# A minibinder against a cupin-family mannose-6-phosphate isomerase

The starting design is a 92-residue minibinder that lays two helices, joined by a loop, against its target, an Actinomycetes mannose-6-phosphate isomerase of the cupin superfamily.

Target sequence: MSDKRNIDTVMDAVDQKWMPHVLAEVNDYDVKVANVEGDFPEHAHADTDEFFLVLAGRLHLELPDRTVTLGPHEVFTVPRGVPHRPRAEEGTRILMFEPRGTVNTGDGNEGAGTTGVRLG

Starting binder: SAKAALLAELKEQIREVFELMVKLFLPELEREPPEEVVRDFRNVLRNQLLYHGFQLEKKYGVKVSAEDPRLKEIFEANMRQFRELVRAKVAQ

Binder helix 1 rests on target Q16, M19 and V117. Helix 2 runs from the target loop around T114, past target W18 and M19, to target D39, F40 and P41.

All structures here are computed, and each verdict on binding is a prediction from a modelled interface, not a measurement. Each candidate carries mutations in the binder and is compared with the template, the best design so far.

## Helix 2 and the connecting loop

How does the N43->Y candidate bind compared with the template?

Prediction: It binds more weakly. In helix 2, N43 hydrogen-bonds to the backbone of target T114. Tyrosine instead meets target K32 and hydrogen-bonds to target E98, and the binder moves. A small amide probably fits beside this loop better than a bulky ring.

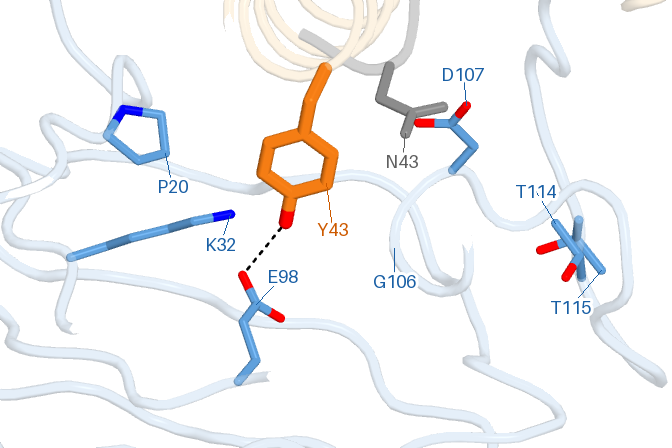
N43->Y, with the old side chain gray, the new one orange, and target residues including K32, E98 and T114 blue. Only one of the repeated predictions is pictured each time, with dashes for its possible hydrogen bonds; a bond that most other predictions lack is treated as absent in the text.

Briefly, what does V38->N do to binding?

Prediction: It impairs it. Neither residue at this helix 2 position keeps a contact with the target, yet the binder settles differently. The contacts do not explain the loss.

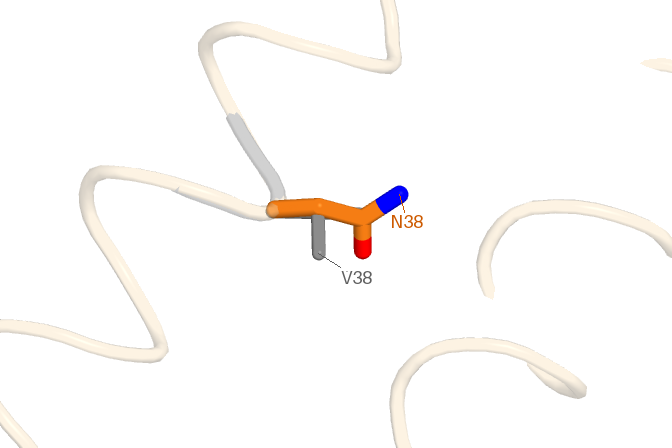
V38->N, with the old binder overlaid on the new pose and no target residue near enough to draw.

Is E35->Q expected to strengthen or weaken binding?

Prediction: It weakens it. The mutation removes a negative charge early in helix 2 and the binder repositions. Neither side chain steadily touches the target, so the cause is unclear.

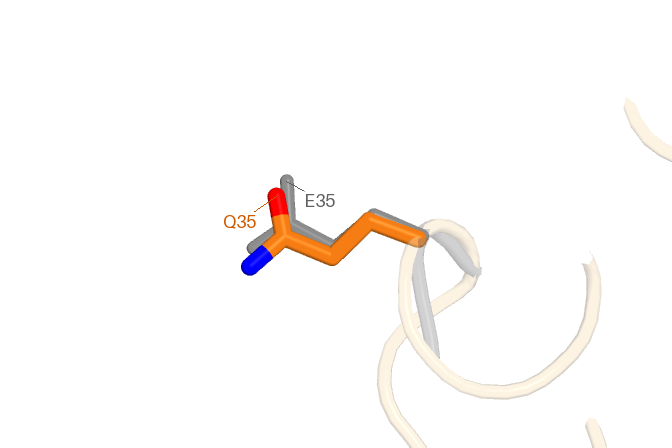
E35->Q, with the old binder laid onto the new pose and no target residue within drawing range.

Is R31->W good or bad for binding?

Prediction: Good. In the binder's loop, R31 hydrogen-bonds to the backbone of target G120. Tryptophan lies against target L119 and G120 as the binder adjusts its position. Its broad ring plausibly covers this end of the target chain better than a flexible, charged side chain. W31 joins the template.

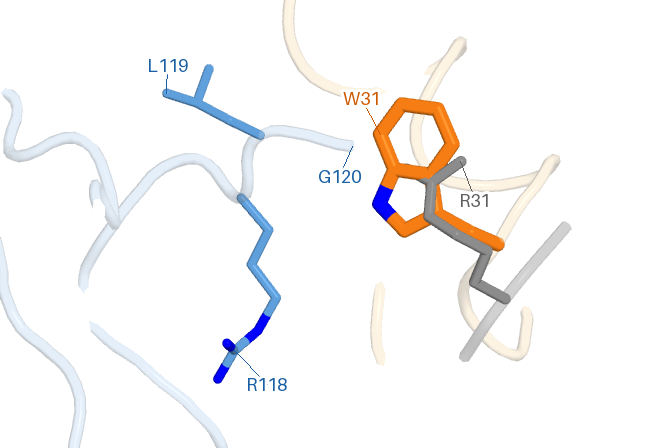
R31->W beside target R118, L119 and G120.

## Along helix 2

How does binding by the L50->Y candidate compare with the template's?

Prediction: It is far weaker. L50 only grazes target P41, but with tyrosine the binder cannot be placed reliably. The space may be too tight for a large ring, though there are no dependable new contacts to confirm this.

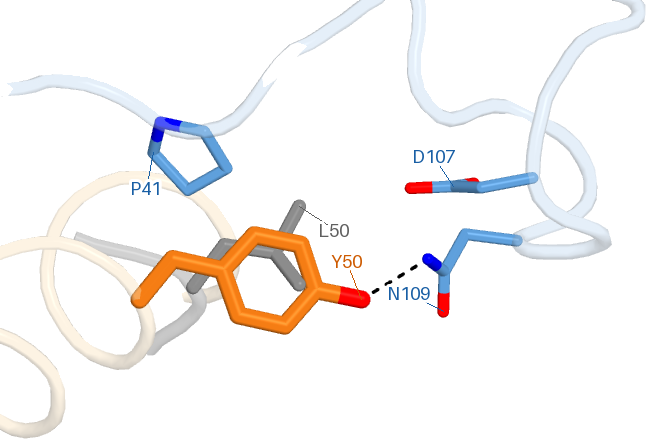
L50->Y with target P41, D107 and N109.

In short, how does R42->K affect binding?

Prediction: It impairs it greatly. Neither residue holds a steady target contact here, and the charge is unchanged. Even so, the binder shifts and helix 1 loses ground: L20 leaves target Q16, while binder L24 and F25 leave target V117. Those losses may account for the drop, but why lysine triggers them is unclear.

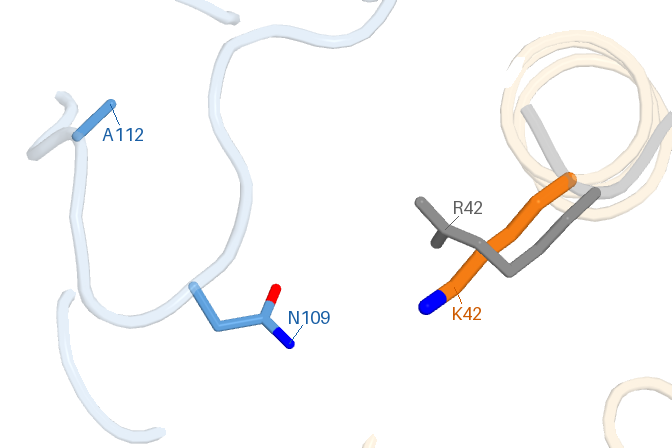
R42->K near target N109 and A112.

Should V44->F strengthen or weaken binding?

Prediction: It weakens it sharply. V44 nestles among target M19, T115 and G116, whereas the phenylalanine candidate finds no trustworthy placement. Valine probably fills this shallow site already, leaving no room for a ring.

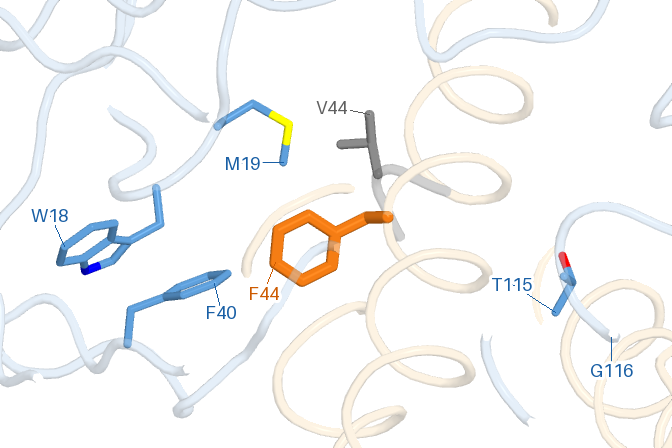
V44->F among target residues including M19, T115 and G116.

Good or bad for binding: R39->A?

Prediction: Good. Arginine and alanine both touch target A112. Elsewhere, binder N43 gains contact with target T114, and binder Y51 trades target K17 for target D39. Removing a long, charged side chain with no salt bridge to the target may let helix 2 seat more snugly. A39 is carried forward alongside W31.

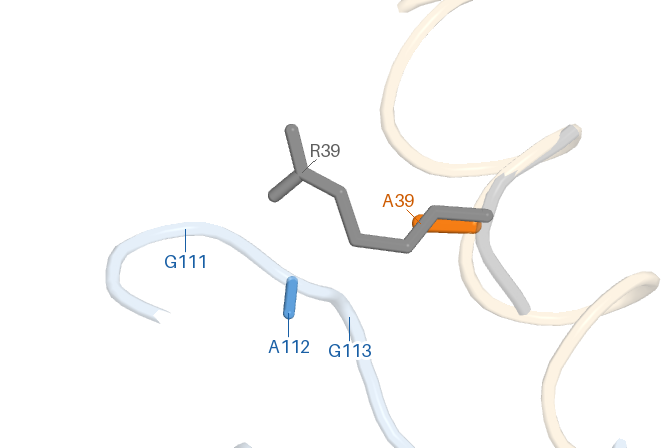
R39->A beside target G111, A112 and G113.

How well does the L50->I candidate bind relative to the template?

Prediction: Much more weakly. Leucine brushes target P41 and N104. Isoleucine presses on target P41, the binder moves, and binder Y51 returns from target D39 to target K17. As with tyrosine, shape may be the difficulty: isoleucine branches close to the backbone and could nudge the helix out of place.

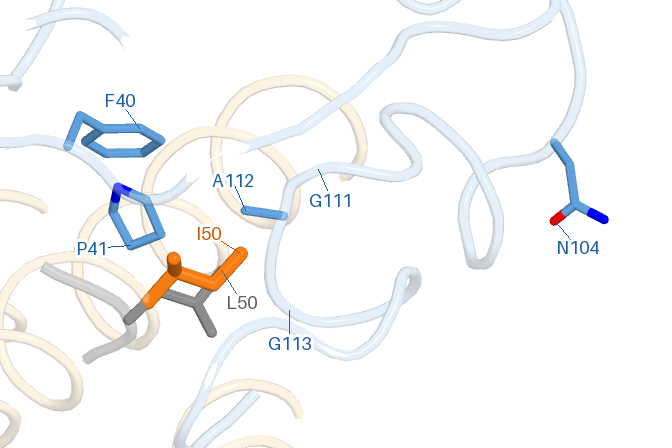
L50->I with target residues including F40, P41 and N104.

## Helix 1 and the far end of helix 2

Briefly, what does L24->F mean for binding?

Prediction: It impairs it severely. In helix 1, L24 rests on target V117. Phenylalanine keeps that partner and adds target V14 and H21, so the contacts alone do not explain the result. Crowding is one possibility, since touching more residues need not mean fitting better.

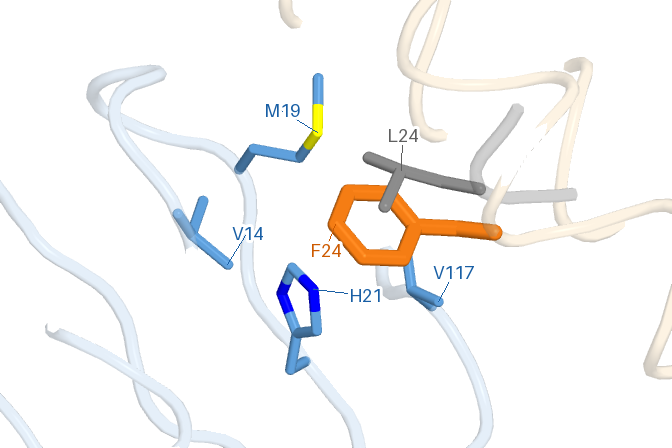
L24->F with target V14, M19, H21 and V117.

Is F54->S predicted to strengthen or weaken binding?

Prediction: It weakens it greatly. Late in helix 2, F54 lies against target D39 and P41. With serine, the model gives no reliable arrangement of the complex. Serine may be too short to maintain contact with the proline.

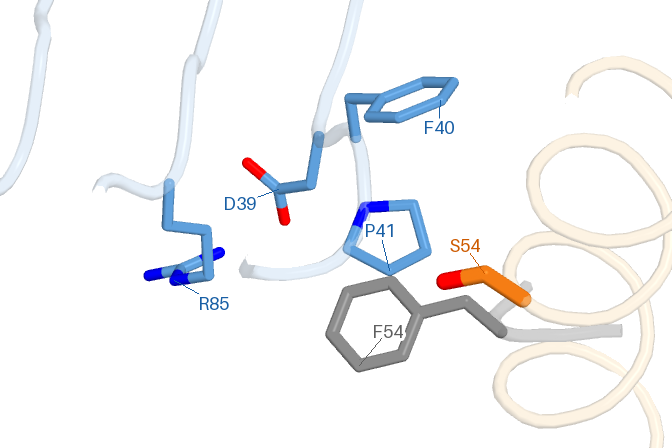
F54->S near target D39, F40, P41 and R85.

Is M21->V/Y51->L good or bad for binding?

Prediction: Very bad. M21 in helix 1 touches target M19. Y51 in helix 2 contacts target W18, D39 and F40 and hydrogen-bonds to the backbone of target E37. The candidate cannot be positioned with confidence. Valine has less reach than methionine, and leucine lacks tyrosine's ring and hydroxyl, so either mutation or both could be responsible.

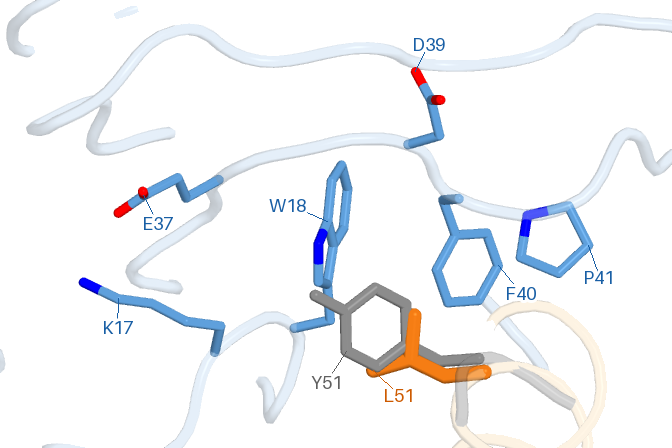
Y51->L with target residues including W18, E37, D39 and F40.

How does the Q55->R candidate bind compared with the template?

Prediction: Far more weakly. In helix 2, Q55 hydrogen-bonds to the backbone of target D39, while arginine finds no lasting partner. Binder Y51 slips from target D39 to target K17. Hydrogen bonds also vanish between binder N43 and target A112, and between binder Q48 and target Q16. The longer side chain seems to unsettle the helix, despite an opposite charge nearby.

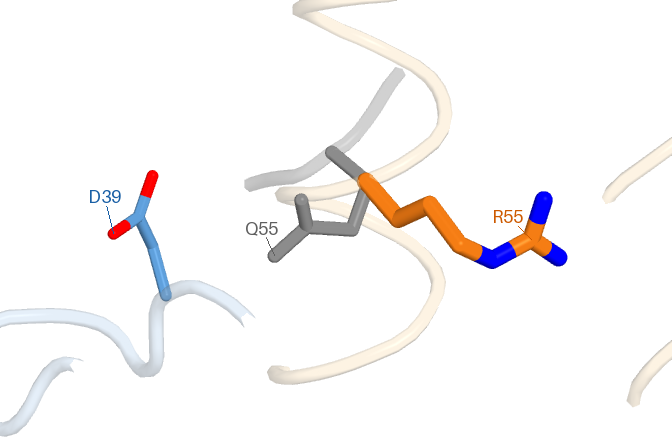
Q55->R beside target D39.

In brief, what does E28->N/F54->N do to binding?

Prediction: It improves it. At the end of helix 1, N28 keeps glutamate's hydrogen bond to the backbone of target R118 but gives up its packing there. Binder W31 now leans on that arginine, and binder E32 goes from touching it to forming a salt bridge. Removing a neighbouring negative charge may favor this pairing.

In helix 2, N54 retains contact with target P41 but not target D39, so a ring is apparently dispensable here if the side chain still reaches the proline. Binder Q55 loses its hydrogen bond to target D39, and binder Y51 regains target K17. Neither mutation is tested alone, so neither takes the credit. Both enter the template.

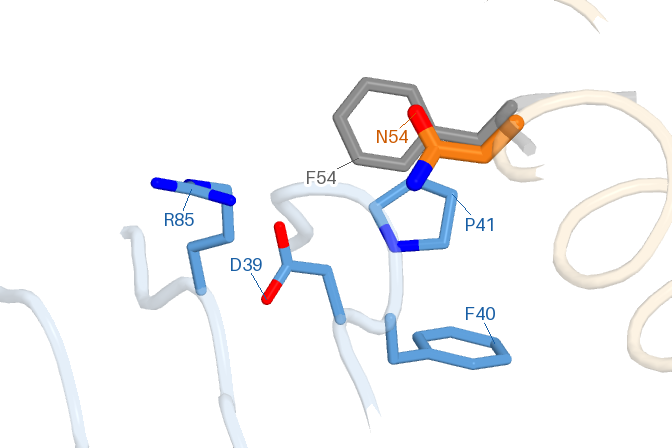
F54->N near target D39, F40, P41 and R85.

## Polar side chains of helix 2

Would K58->E strengthen or weaken binding?

Prediction: Neither; binding stays about the same. K58 forms a salt bridge with target D39 but sits near the positive target R85. Glutamate loses both interactions and faces the like charge of target D39. These charges at the rim may count for little, perhaps because water screens them. The template keeps K58.

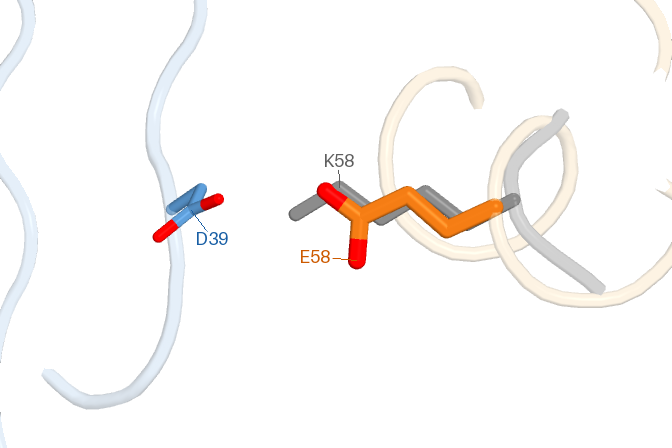
K58->E beside target D39.

Good or bad for binding: R42->H?

Prediction: Neither good nor bad. In the current template, R42 lies against target E110 and forms a salt bridge with it, while histidine makes no persistent contact. The bridge therefore looks dispensable, and the earlier loss with lysine, on a different template, cannot simply mean that arginine is required. R42 stays.

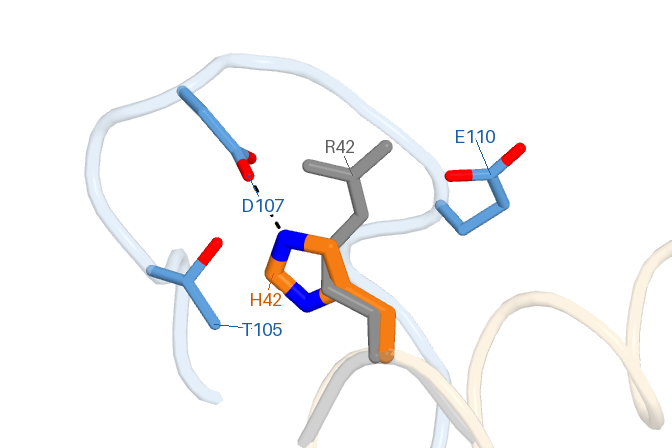
R42->H with target T105, D107 and E110.

How does the R46->M candidate bind relative to the template?

Prediction: About as well. Arginine's salt bridge with target D107 gives way to a glancing contact with target T105. The bridge may do little more than repay the cost of drawing its charges out of water. R46 is retained.

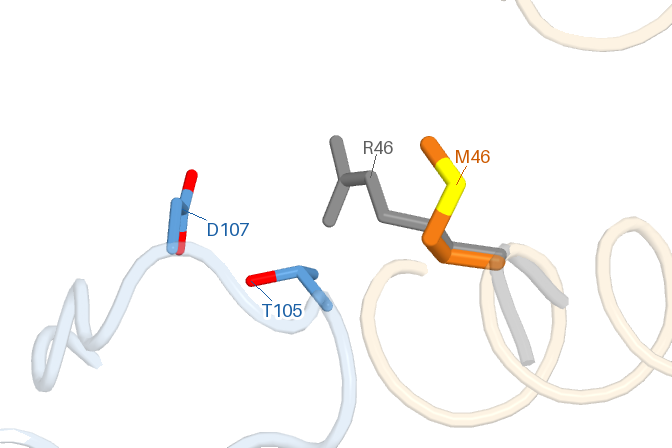
R46->M near target T105 and D107.

Briefly, how does N47->Q affect binding?

Prediction: It has no appreciable effect. N47 sits against target F40. Glutamine keeps that contact, reaches target T115 and hydrogen-bonds to the backbone of target W18, while binder L24 picks up target V14. The cost of ordering a longer side chain may offset these gains. The template is unchanged.

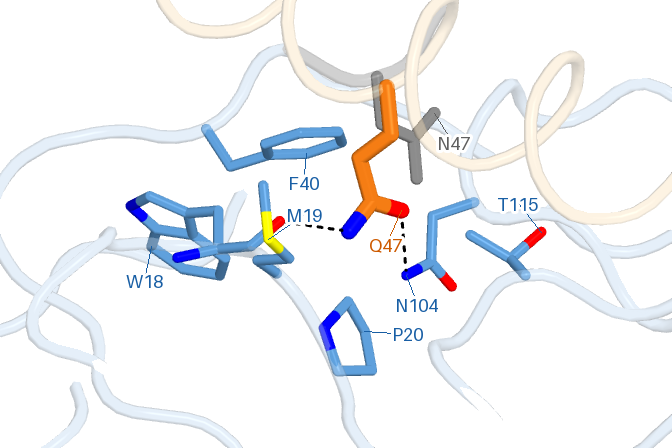
N47->Q among target residues including W18, F40 and T115.

## The whole interface

The best design carries E28->N/R31->W/R39->A/F54->N. It is predicted to bind far better than the starting design, and its interface is modelled with confidence.

Final binder: SAKAALLAELKEQIREVFELMVKLFLPNLEWEPPEEVVADFRNVLRNQLLYHGNQLEKKYGVKVSAEDPRLKEIFEANMRQFRELVRAKVAQ

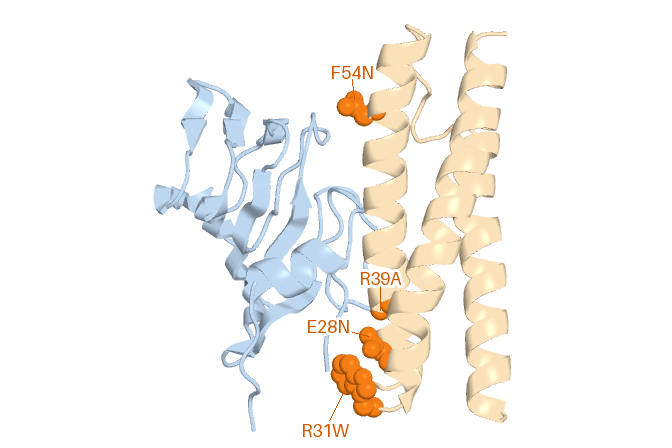
The final complex, with the target pale blue, the binder pale orange and side chains that differ from the start as orange spheres.

The predictions favor a closely fitted nonpolar centre. Binder L20, M21 and a compact V44 gather around target M19, while binder L24 and F25 cover target V117. Around them, binder N43, Q48 and Y51 hydrogen-bond to the backbone of the target's loops, and the tyrosine ring also meets target W18 and F40. The roles of binder L20, F25 and Q48 rest on modelled contacts alone.

Toward the edges, the predictions favor a broad aromatic at binder position 31, a small residue at 39, and asparagines together at 28 and 54, with binder E32 pairing with target R118. The salt bridges from binder positions 42, 46 and 58 each appear optional, and position 47 accepts either amide.

They disfavor aromatic replacements at binder positions 24, 43, 44 and 50, as well as isoleucine at 50, serine at 54, arginine at 55 and the pair M21->V/Y51->L. E35->Q, V38->N and R42->K also lower predicted binding, so a position without a steady target contact is not necessarily free to change.